# Variants of a minibinder against a Flavobacteriales cyclase family protein

The starting design is a 90-residue minibinder that lays two helices against a cyclase family protein from Flavobacteriales. Every structure and effect on binding described here comes from computation rather than experiment.

Target: MKATIKVNNRNHTIDLSRALDISIPMKGGESDVNAWYIDHSKIEPHTEGEFVGAVSKGAVVNFNDIWFNPHSHGTHTECVGHITEEFHSVNKNLKNYFFLAEVITIAPEKFHDDFVISKKQLQYAFGNKKRDAVIIRTLPNLRDKTSKQYSNTNPPYLLEEAAQFLVNKGVEHLLVDLPSVDREKDNGELLAHRAFWNVGGKMRKNATITEFIYVSNKIDDGTYFLNLQMAPFENDASPSRPVLYEIEK

Starting binder: MRYRVTFSDGRRIVVDVADGKARIIEQDPPDPELSDEQRGAVNTTAETLREVHLLKPPEEVSEAESTEDVRENLALVKGFHASFRLRRLG

Folding the sequences together gives this model.
Amino acid sequence: MKATIKVNNRNHTIDLSRALDISIPMKGGESDVNAWYIDHSKIEPHTEGEFVGAVSKGAVVNFNDIWFNPHSHGTHTECVGHITEEFHSVNKNLKNYFFLAEVITIAPEKFHDDFVISKKQLQYAFGNKKRDAVIIRTLPNLRDKTSKQYSNTNPPYLLEEAAQFLVNKGVEHLLVDLPSVDREKDNGELLAHRAFWNVGGKMRKNATITEFIYVSNKIDDGTYFLNLQMAPFENDASPSRPVLYEIEK
Amino acid sequence: MRYRVTFSDGRRIVVDVADGKARIIEQDPPDPELSDEQRGAVNTTAETLREVHLLKPPEEVSEAESTEDVRENLALVKGFHASFRLRRLG
């Protein structure tokens, strides 16, 4: 099923049957990706009295309860409400779901005892492109990103000026294969989050950050259409399903 | 565990992988003389070896598999065109 999408007076043809999924499955349990010092997600039969919500145990249906924290347990999309006292819902703030996106690959550079994504690296990889969304694949990129236990590992993060560079380029949607755009232990400074949402000025309420993506090494750098969908949780963050479509040449 | 990596452009590094860390203990030329692409390749190599050793016991990590993982990740470094040789020293 092909679609032709006009963006900036240019036609782009995509095949809607050939989605490239950059989300991490949530299965519940110890093999799931995890961060932020909390227990794994759970997907378990609902129990009530003697009722067990599993067909294998005599129920007429499978009927699971699910527990998760979007920030810890997989691919999720967040809005400015993640870091503000005032409530902001990602369900209310994200109402357009298709974006012209750029996939770029960054080898984080050494910065004291850390690895970082710098403004210089983004200038080289992204340049002056006009894109609604930027998808950052970090190196090394091994399949273990789909199951990695990130707590106390000090993952790479964006420097403040790197986040500001994306704002200055008009990027509204930032997707990373990291548990956060900020340093794991940052004393609550949140410099990359604050820069990206312009907290302290005119907040960029429609801008989103998506974390815990996984971009297979088979996906080339370049321009794609992104579909960024989620269930309508009235919360500052939600599990999300970013999917890419190749643009016909 | 230590690895010697020689890039086809003449660059050489020795990476010591221990205790969940990768340290570059020898490097010629030194880091300040590297281009951004060269630094990205060095860092990617070292961090790939670190991650491989997190996934399995050291005795199960083969030189051939480590070489393939490094090759696959180096192919994603923007502007990198050099080949390399990887040797396990310990």

On binder helix 1, Asn43, Thr44 and Glu47 cover a nonpolar patch formed by target Phe115, Leu139 and Pro140. On either side, binder Asp36 and Glu51 make salt bridges to target Lys120 and Lys148. Helix 2 brings Asn73 to the backbone of target Asn141 and sets Leu76 among target Arg137, Leu139 and Asn217. All mutations are in the binder, and each design is made from, and compared with, the best so far: the incumbent.

## 1. p.Thr48Val + p.Glu51Leu

In helix 1, Thr48 grazes target Pro140 and Leu142, while Glu51 rests on target Leu142 and pairs with Lys148, close to Asp144. Predicted affinity decreases sharply, and the start remains the incumbent. No reliable bound arrangement emerges. Losing the salt bridge may matter, but the two mutations cannot be separated.

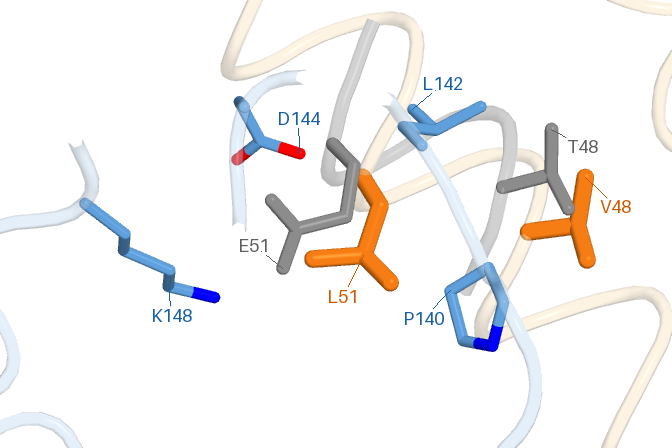
Mutations p.Thr48Val + p.Glu51Leu overlaid on the earlier pose near target Pro140, Leu142, Asp144 and Lys148, with old side chains gray, new ones orange and target residues blue. These views use one predicted model apiece and draw its polar contacts as dashes; the text follows the consensus of the predictions, so the two can differ.

## 2. p.Asn73Thr

Asn73 lies against target Pro140 and Asn141, hydrogen-bonding to the latter's backbone. The design is predicted to bind far more weakly and is dropped. Its placement is uncertain; threonine is probably too short to reach that backbone.

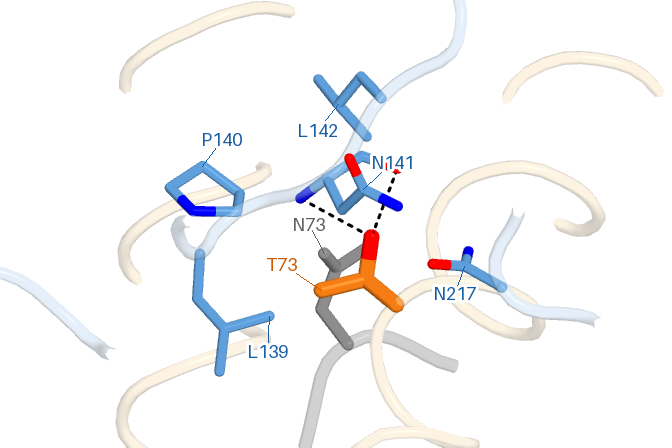
Mutation p.Asn73Thr beside target Pro140 and Asn141.

## 3. p.Glu47Phe

Glu47 lies across target Phe115 and Pro140. Replacing it is predicted to be severely damaging, so glutamate stays. There is no convincing complex to inspect, but a rigid ring may not fit here, however nonpolar the surface.

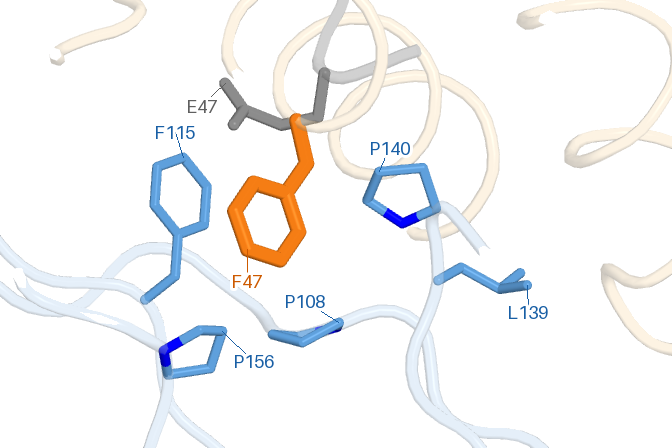
Mutation p.Glu47Phe near target Pro108, Phe115 and Pro140.

## 4. p.Ser66Leu

Ser66, in helix 2, makes no consistent contact with the target. This design comes out ahead in the prediction and becomes the incumbent. Leucine makes no consistent contact either, so the interface offers no explanation. Its greater helix propensity might steady the binder.

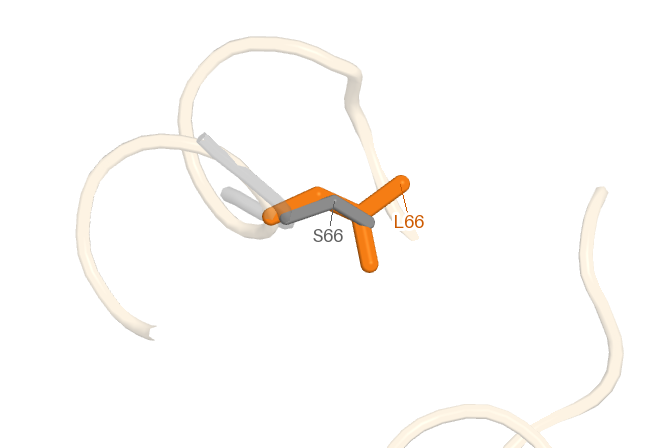
Mutation p.Ser66Leu, with no target residue near enough to show.

## 5. p.Leu55Arg + p.Glu72Thr

Leu55 in helix 1 meets target Asp144, and Glu72 in helix 2 now only brushes target Asn217. Predicted affinity is essentially unchanged, and the incumbent stands. Both replacements keep those contacts, while binder Asp69 and Asn73 settle against target Leu142 and Asn141, respectively. Neither original side chain seems essential.

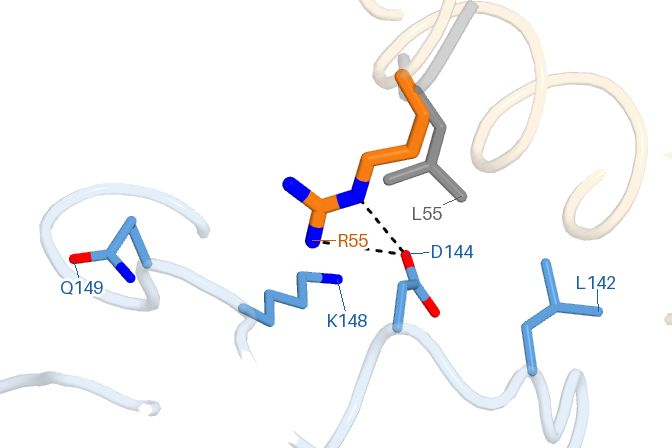
Mutation p.Leu55Arg near target Asp144 and Lys148.

## 6. p.Glu51Trp + p.Glu72Thr

Glu51 pairs with target Lys148 near Asp144, and Glu72 skims target Asn217. The design falls far behind in the prediction and is discarded. It has no dependable binding mode. Since Thr72 is tolerated in design 5, suspicion falls on tryptophan, which adds bulk and removes the charge.

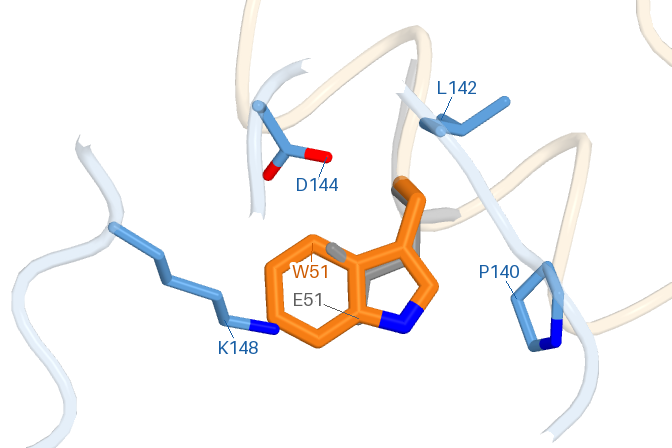
Mutation p.Glu51Trp overlaid on the earlier pose near target Leu142, Asp144 and Lys148.

## 7. p.Thr48Trp + p.Leu76Trp

Thr48 lightly contacts target Pro140 and Leu142, while Leu76 nestles among target Arg137, Leu139 and Asn217. Much weaker binding is predicted, and neither mutation is kept. The binder cannot be placed reliably. Either large indole could plausibly hold the helices off the target.

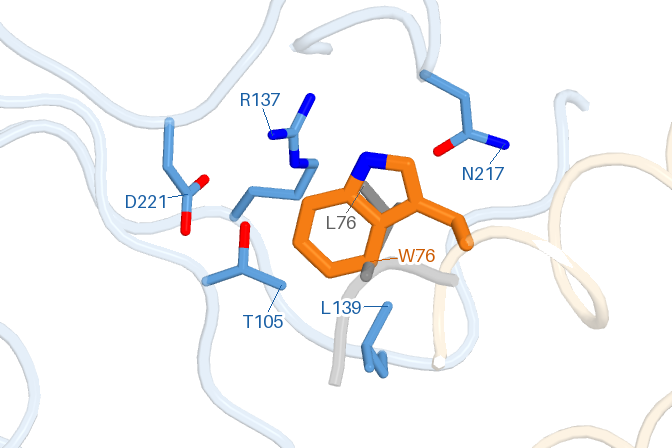
Mutation p.Leu76Trp among target Arg137, Leu139 and Asn217.

## 8. p.Glu47Asp + p.Glu72Arg

Glu47 covers target Phe115 and Pro140, whereas Glu72 just reaches target Asn217. Predicted affinity decreases steeply, leaving the incumbent in place. No trustworthy complex results. Aspartate keeps the charge but loses a methylene, so reach may matter at position 47, although Arg72 could also be responsible.

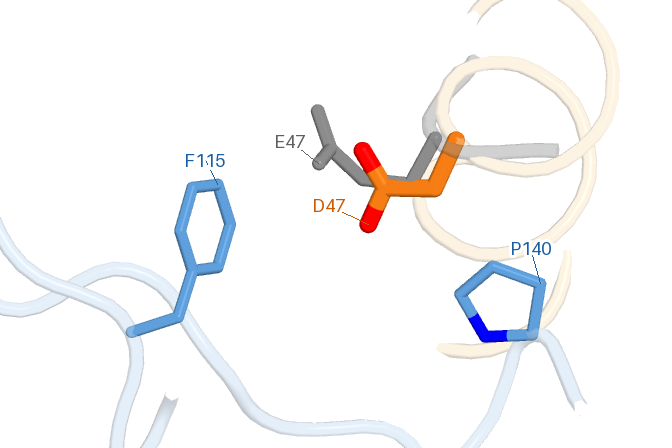
Mutation p.Glu47Asp beside target Phe115 and Pro140.

## 9. p.Leu55Asn + p.Asn73Gln

Leu55 leans on target Asp144; Asn73 meets target Pro140 and bonds to the Asn141 backbone. The design is predicted to bind more weakly and is set aside. Asn55 gains a hydrogen bond to target Asp144, and Gln73 keeps the backbone bond while extending to target Leu142. However, binder Leu76 loses target Arg137, and binder Lys78 loses target Ala125. The longer amide may nudge helix 2 out of position.

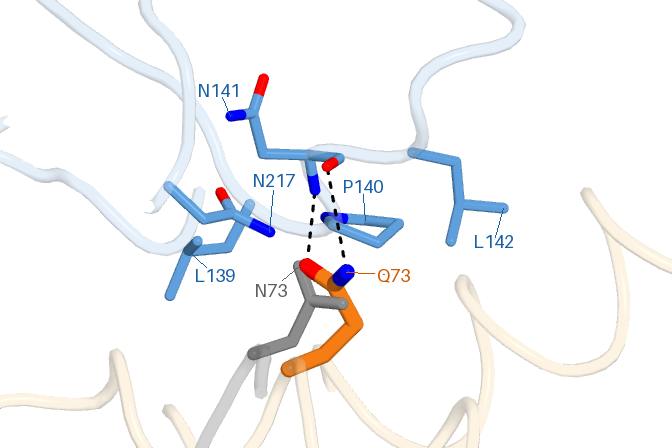
Mutation p.Asn73Gln along target Pro140, Asn141 and Leu142.

## 10. p.Glu51Arg + p.Leu76Lys

Glu51 sits near both target Asp144 and Lys148, and Leu76 contacts target Arg137, Leu139 and Asn217. The pair is predicted to be highly damaging and is not retained. Arg51 and Lys76 form salt bridges to target Asp144 and Asp220, but also approach the positive charges of target Lys148 and Arg137. Binder Glu47 loses target Phe115. Repulsion and disturbed packing probably outweigh the new bridges.

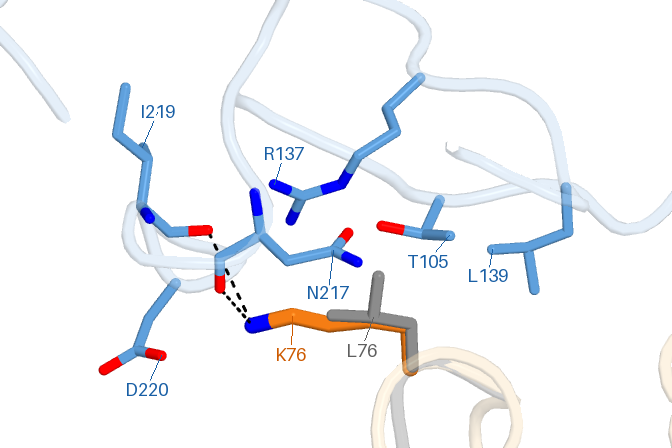
Mutation p.Leu76Lys near target Arg137, Asn217 and Asp220.

## 11. p.Glu37Gln + p.Ala75Arg

Glu37 in helix 1 hydrogen-bonds to target Tyr124, while Ala75 in helix 2 has no regular partner. Predicted affinity increases, and both mutations join Leu66 in the incumbent. Gln37 rests against the tyrosine without that bond. Arg75 bonds to the backbone of target Asn217 and forms a salt bridge with Asp220. That added anchor is the likelier cause, though it is not tested alone.

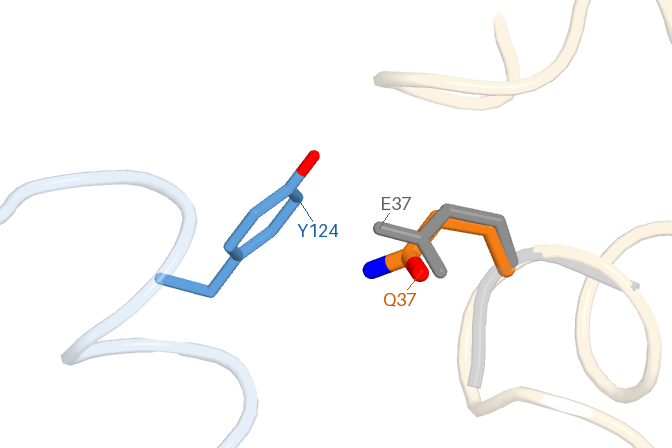
Mutation p.Glu37Gln beside target Tyr124.

## 12. p.Arg11Leu + p.Asp69Ile

Neither Arg11 in strand 2 nor Asp69 in helix 2 consistently touches the target. This design is predicted to bind more tightly and takes over as incumbent. Leu11 still has no steady partner, and Ile69 grazes target Leu142. Binder Asn43 regains target Phe115, while Gln37 eases away from target Tyr124. A nonpolar neighbor may suit target Leu142, but these small shifts do not clearly explain the gain.

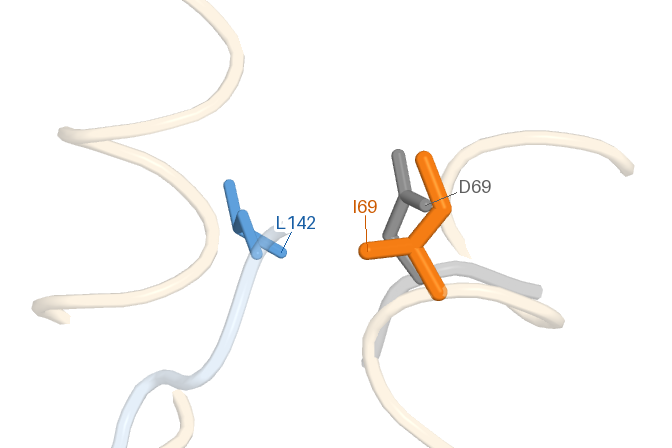
Mutation p.Asp69Ile near target Leu142.

## 13. p.Gln37Gly + p.Glu47Leu

Gln37 only brushes target Tyr124, and Glu47 spans target Phe115 and Pro140. The prediction puts this design far behind, so the incumbent holds. Both replacements keep those contacts; binder Asp36 gains target Tyr124, but binder Asn43 loses target Phe115. Glycine may loosen helix 1, or branched leucine may sit differently on the patch.

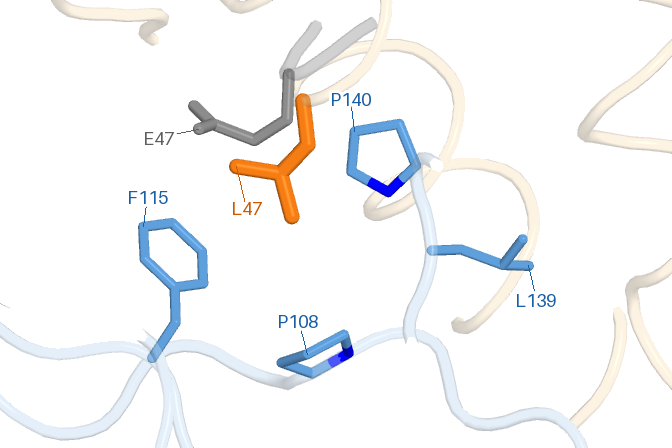
Mutation p.Glu47Leu beside target Phe115 and Pro140.

## 14. p.Glu47Met + p.Asn73Ser

Glu47 and Asn73 both touch target Pro140, the first also meeting Phe115 and the second the Asn141 backbone. A large decrease in predicted affinity rules the pair out. Met47 keeps its neighbors, but Ser73 loses the hydrogen bond. Binder Arg75 also loses its salt bridge and Lys78 its contact with target Ala125, although binder Arg50 and Val77 find new partners. As in design 2, a short side chain at 73 is a plausible cause.

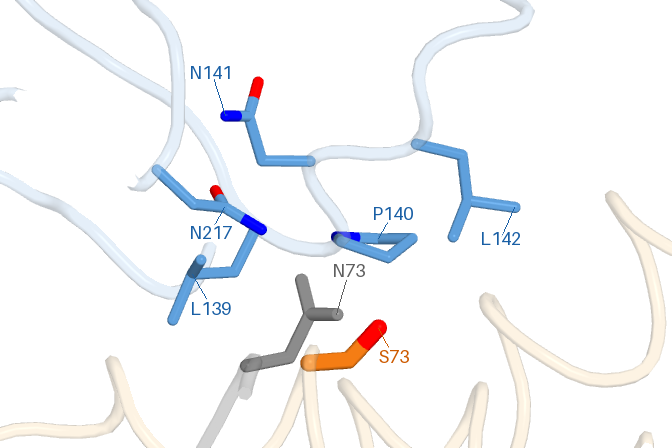
Mutation p.Asn73Ser near target Pro140 and Asn141.

## 15. p.Asn43Ala + p.Lys78Phe

Asn43 sits against target Phe115, and Lys78, in a binder loop, lies along target Tyr124 and Ala125. The design is predicted to bind much more weakly and goes no further. Without a reliable complex, lost packing at 43 cannot be distinguished from crowding at 78.

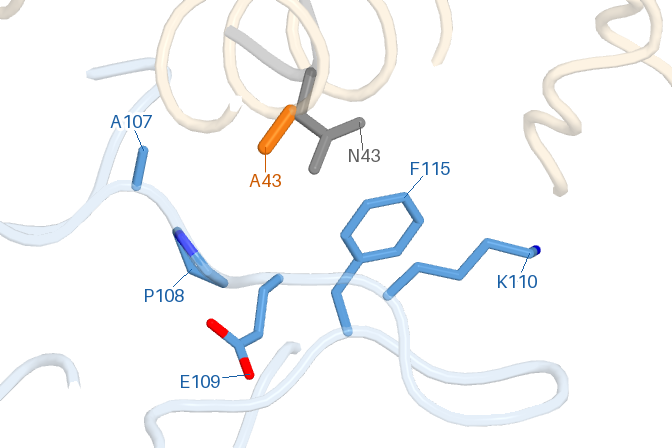
Mutation p.Asn43Ala near target Pro108 and Phe115.

## 16. p.Arg75His + p.Leu76Phe

Arg75 holds target Asp220 and the Asn217 backbone, while Leu76 meets target Arg137, Leu139 and Asn217. The pair is predicted to be tolerated without clear benefit, so the incumbent stays. His75 loses both polar links. Phe76 keeps leucine's partners and adds target Thr105, and binder Glu72 hydrogen-bonds to target Asn217. Gains and losses may cancel.

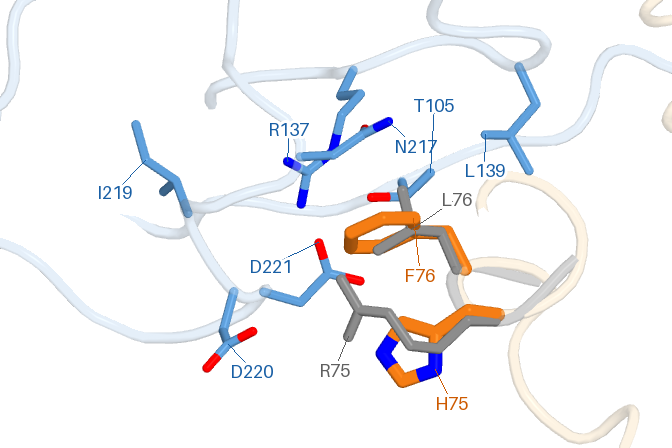
Mutations p.Arg75His + p.Leu76Phe near target Thr105, Arg137, Leu139, Asn217 and Asp220.

## The best design and what the predictions favor

Design 12 is the best overall and is predicted to bind far more tightly than the start, with a confidently modelled interface. It carries p.Arg11Leu + p.Glu37Gln + p.Ser66Leu + p.Asp69Ile + p.Ala75Arg.

Final binder: MRYRVTFSDGLRIVVDVADGKARIIEQDPPDPELSDQQRGAVNTTAETLREVHLLKPPEEVSEAELTEIVRENLRLVKGFHASFRLRRLG

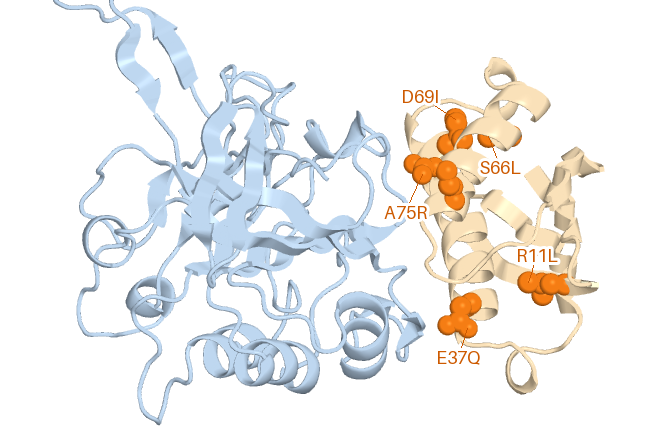
The final complex, with the target pale blue, the binder pale orange and side chains that differ from the start as orange spheres.

The predictions favor a close fit around target Phe115 and Leu139 through Leu142. On the binder, that means keeping Glu47 across the nonpolar patch, supported by Asn43 and Thr44, and Asn73 with the right reach for the target backbone. Single mutations support the choices at 47 and 73. Paired mutations suggest leucine or possibly phenylalanine at 76, glutamate at 51 facing target Lys148, and arginine at 75 reaching target Asp220. Binder Asp36 and Lys78 complete the interface.

Binder positions 55 and 72 appear to allow some variation. Outside the main contacts, the predictions favor Leu66 and the combination of Leu11 with Ile69. They disfavor designs that replace Glu47, Glu51 or Asn73, introduce tryptophan at the interface, or buy a salt bridge by placing a positive charge beside target Arg137 or Lys148.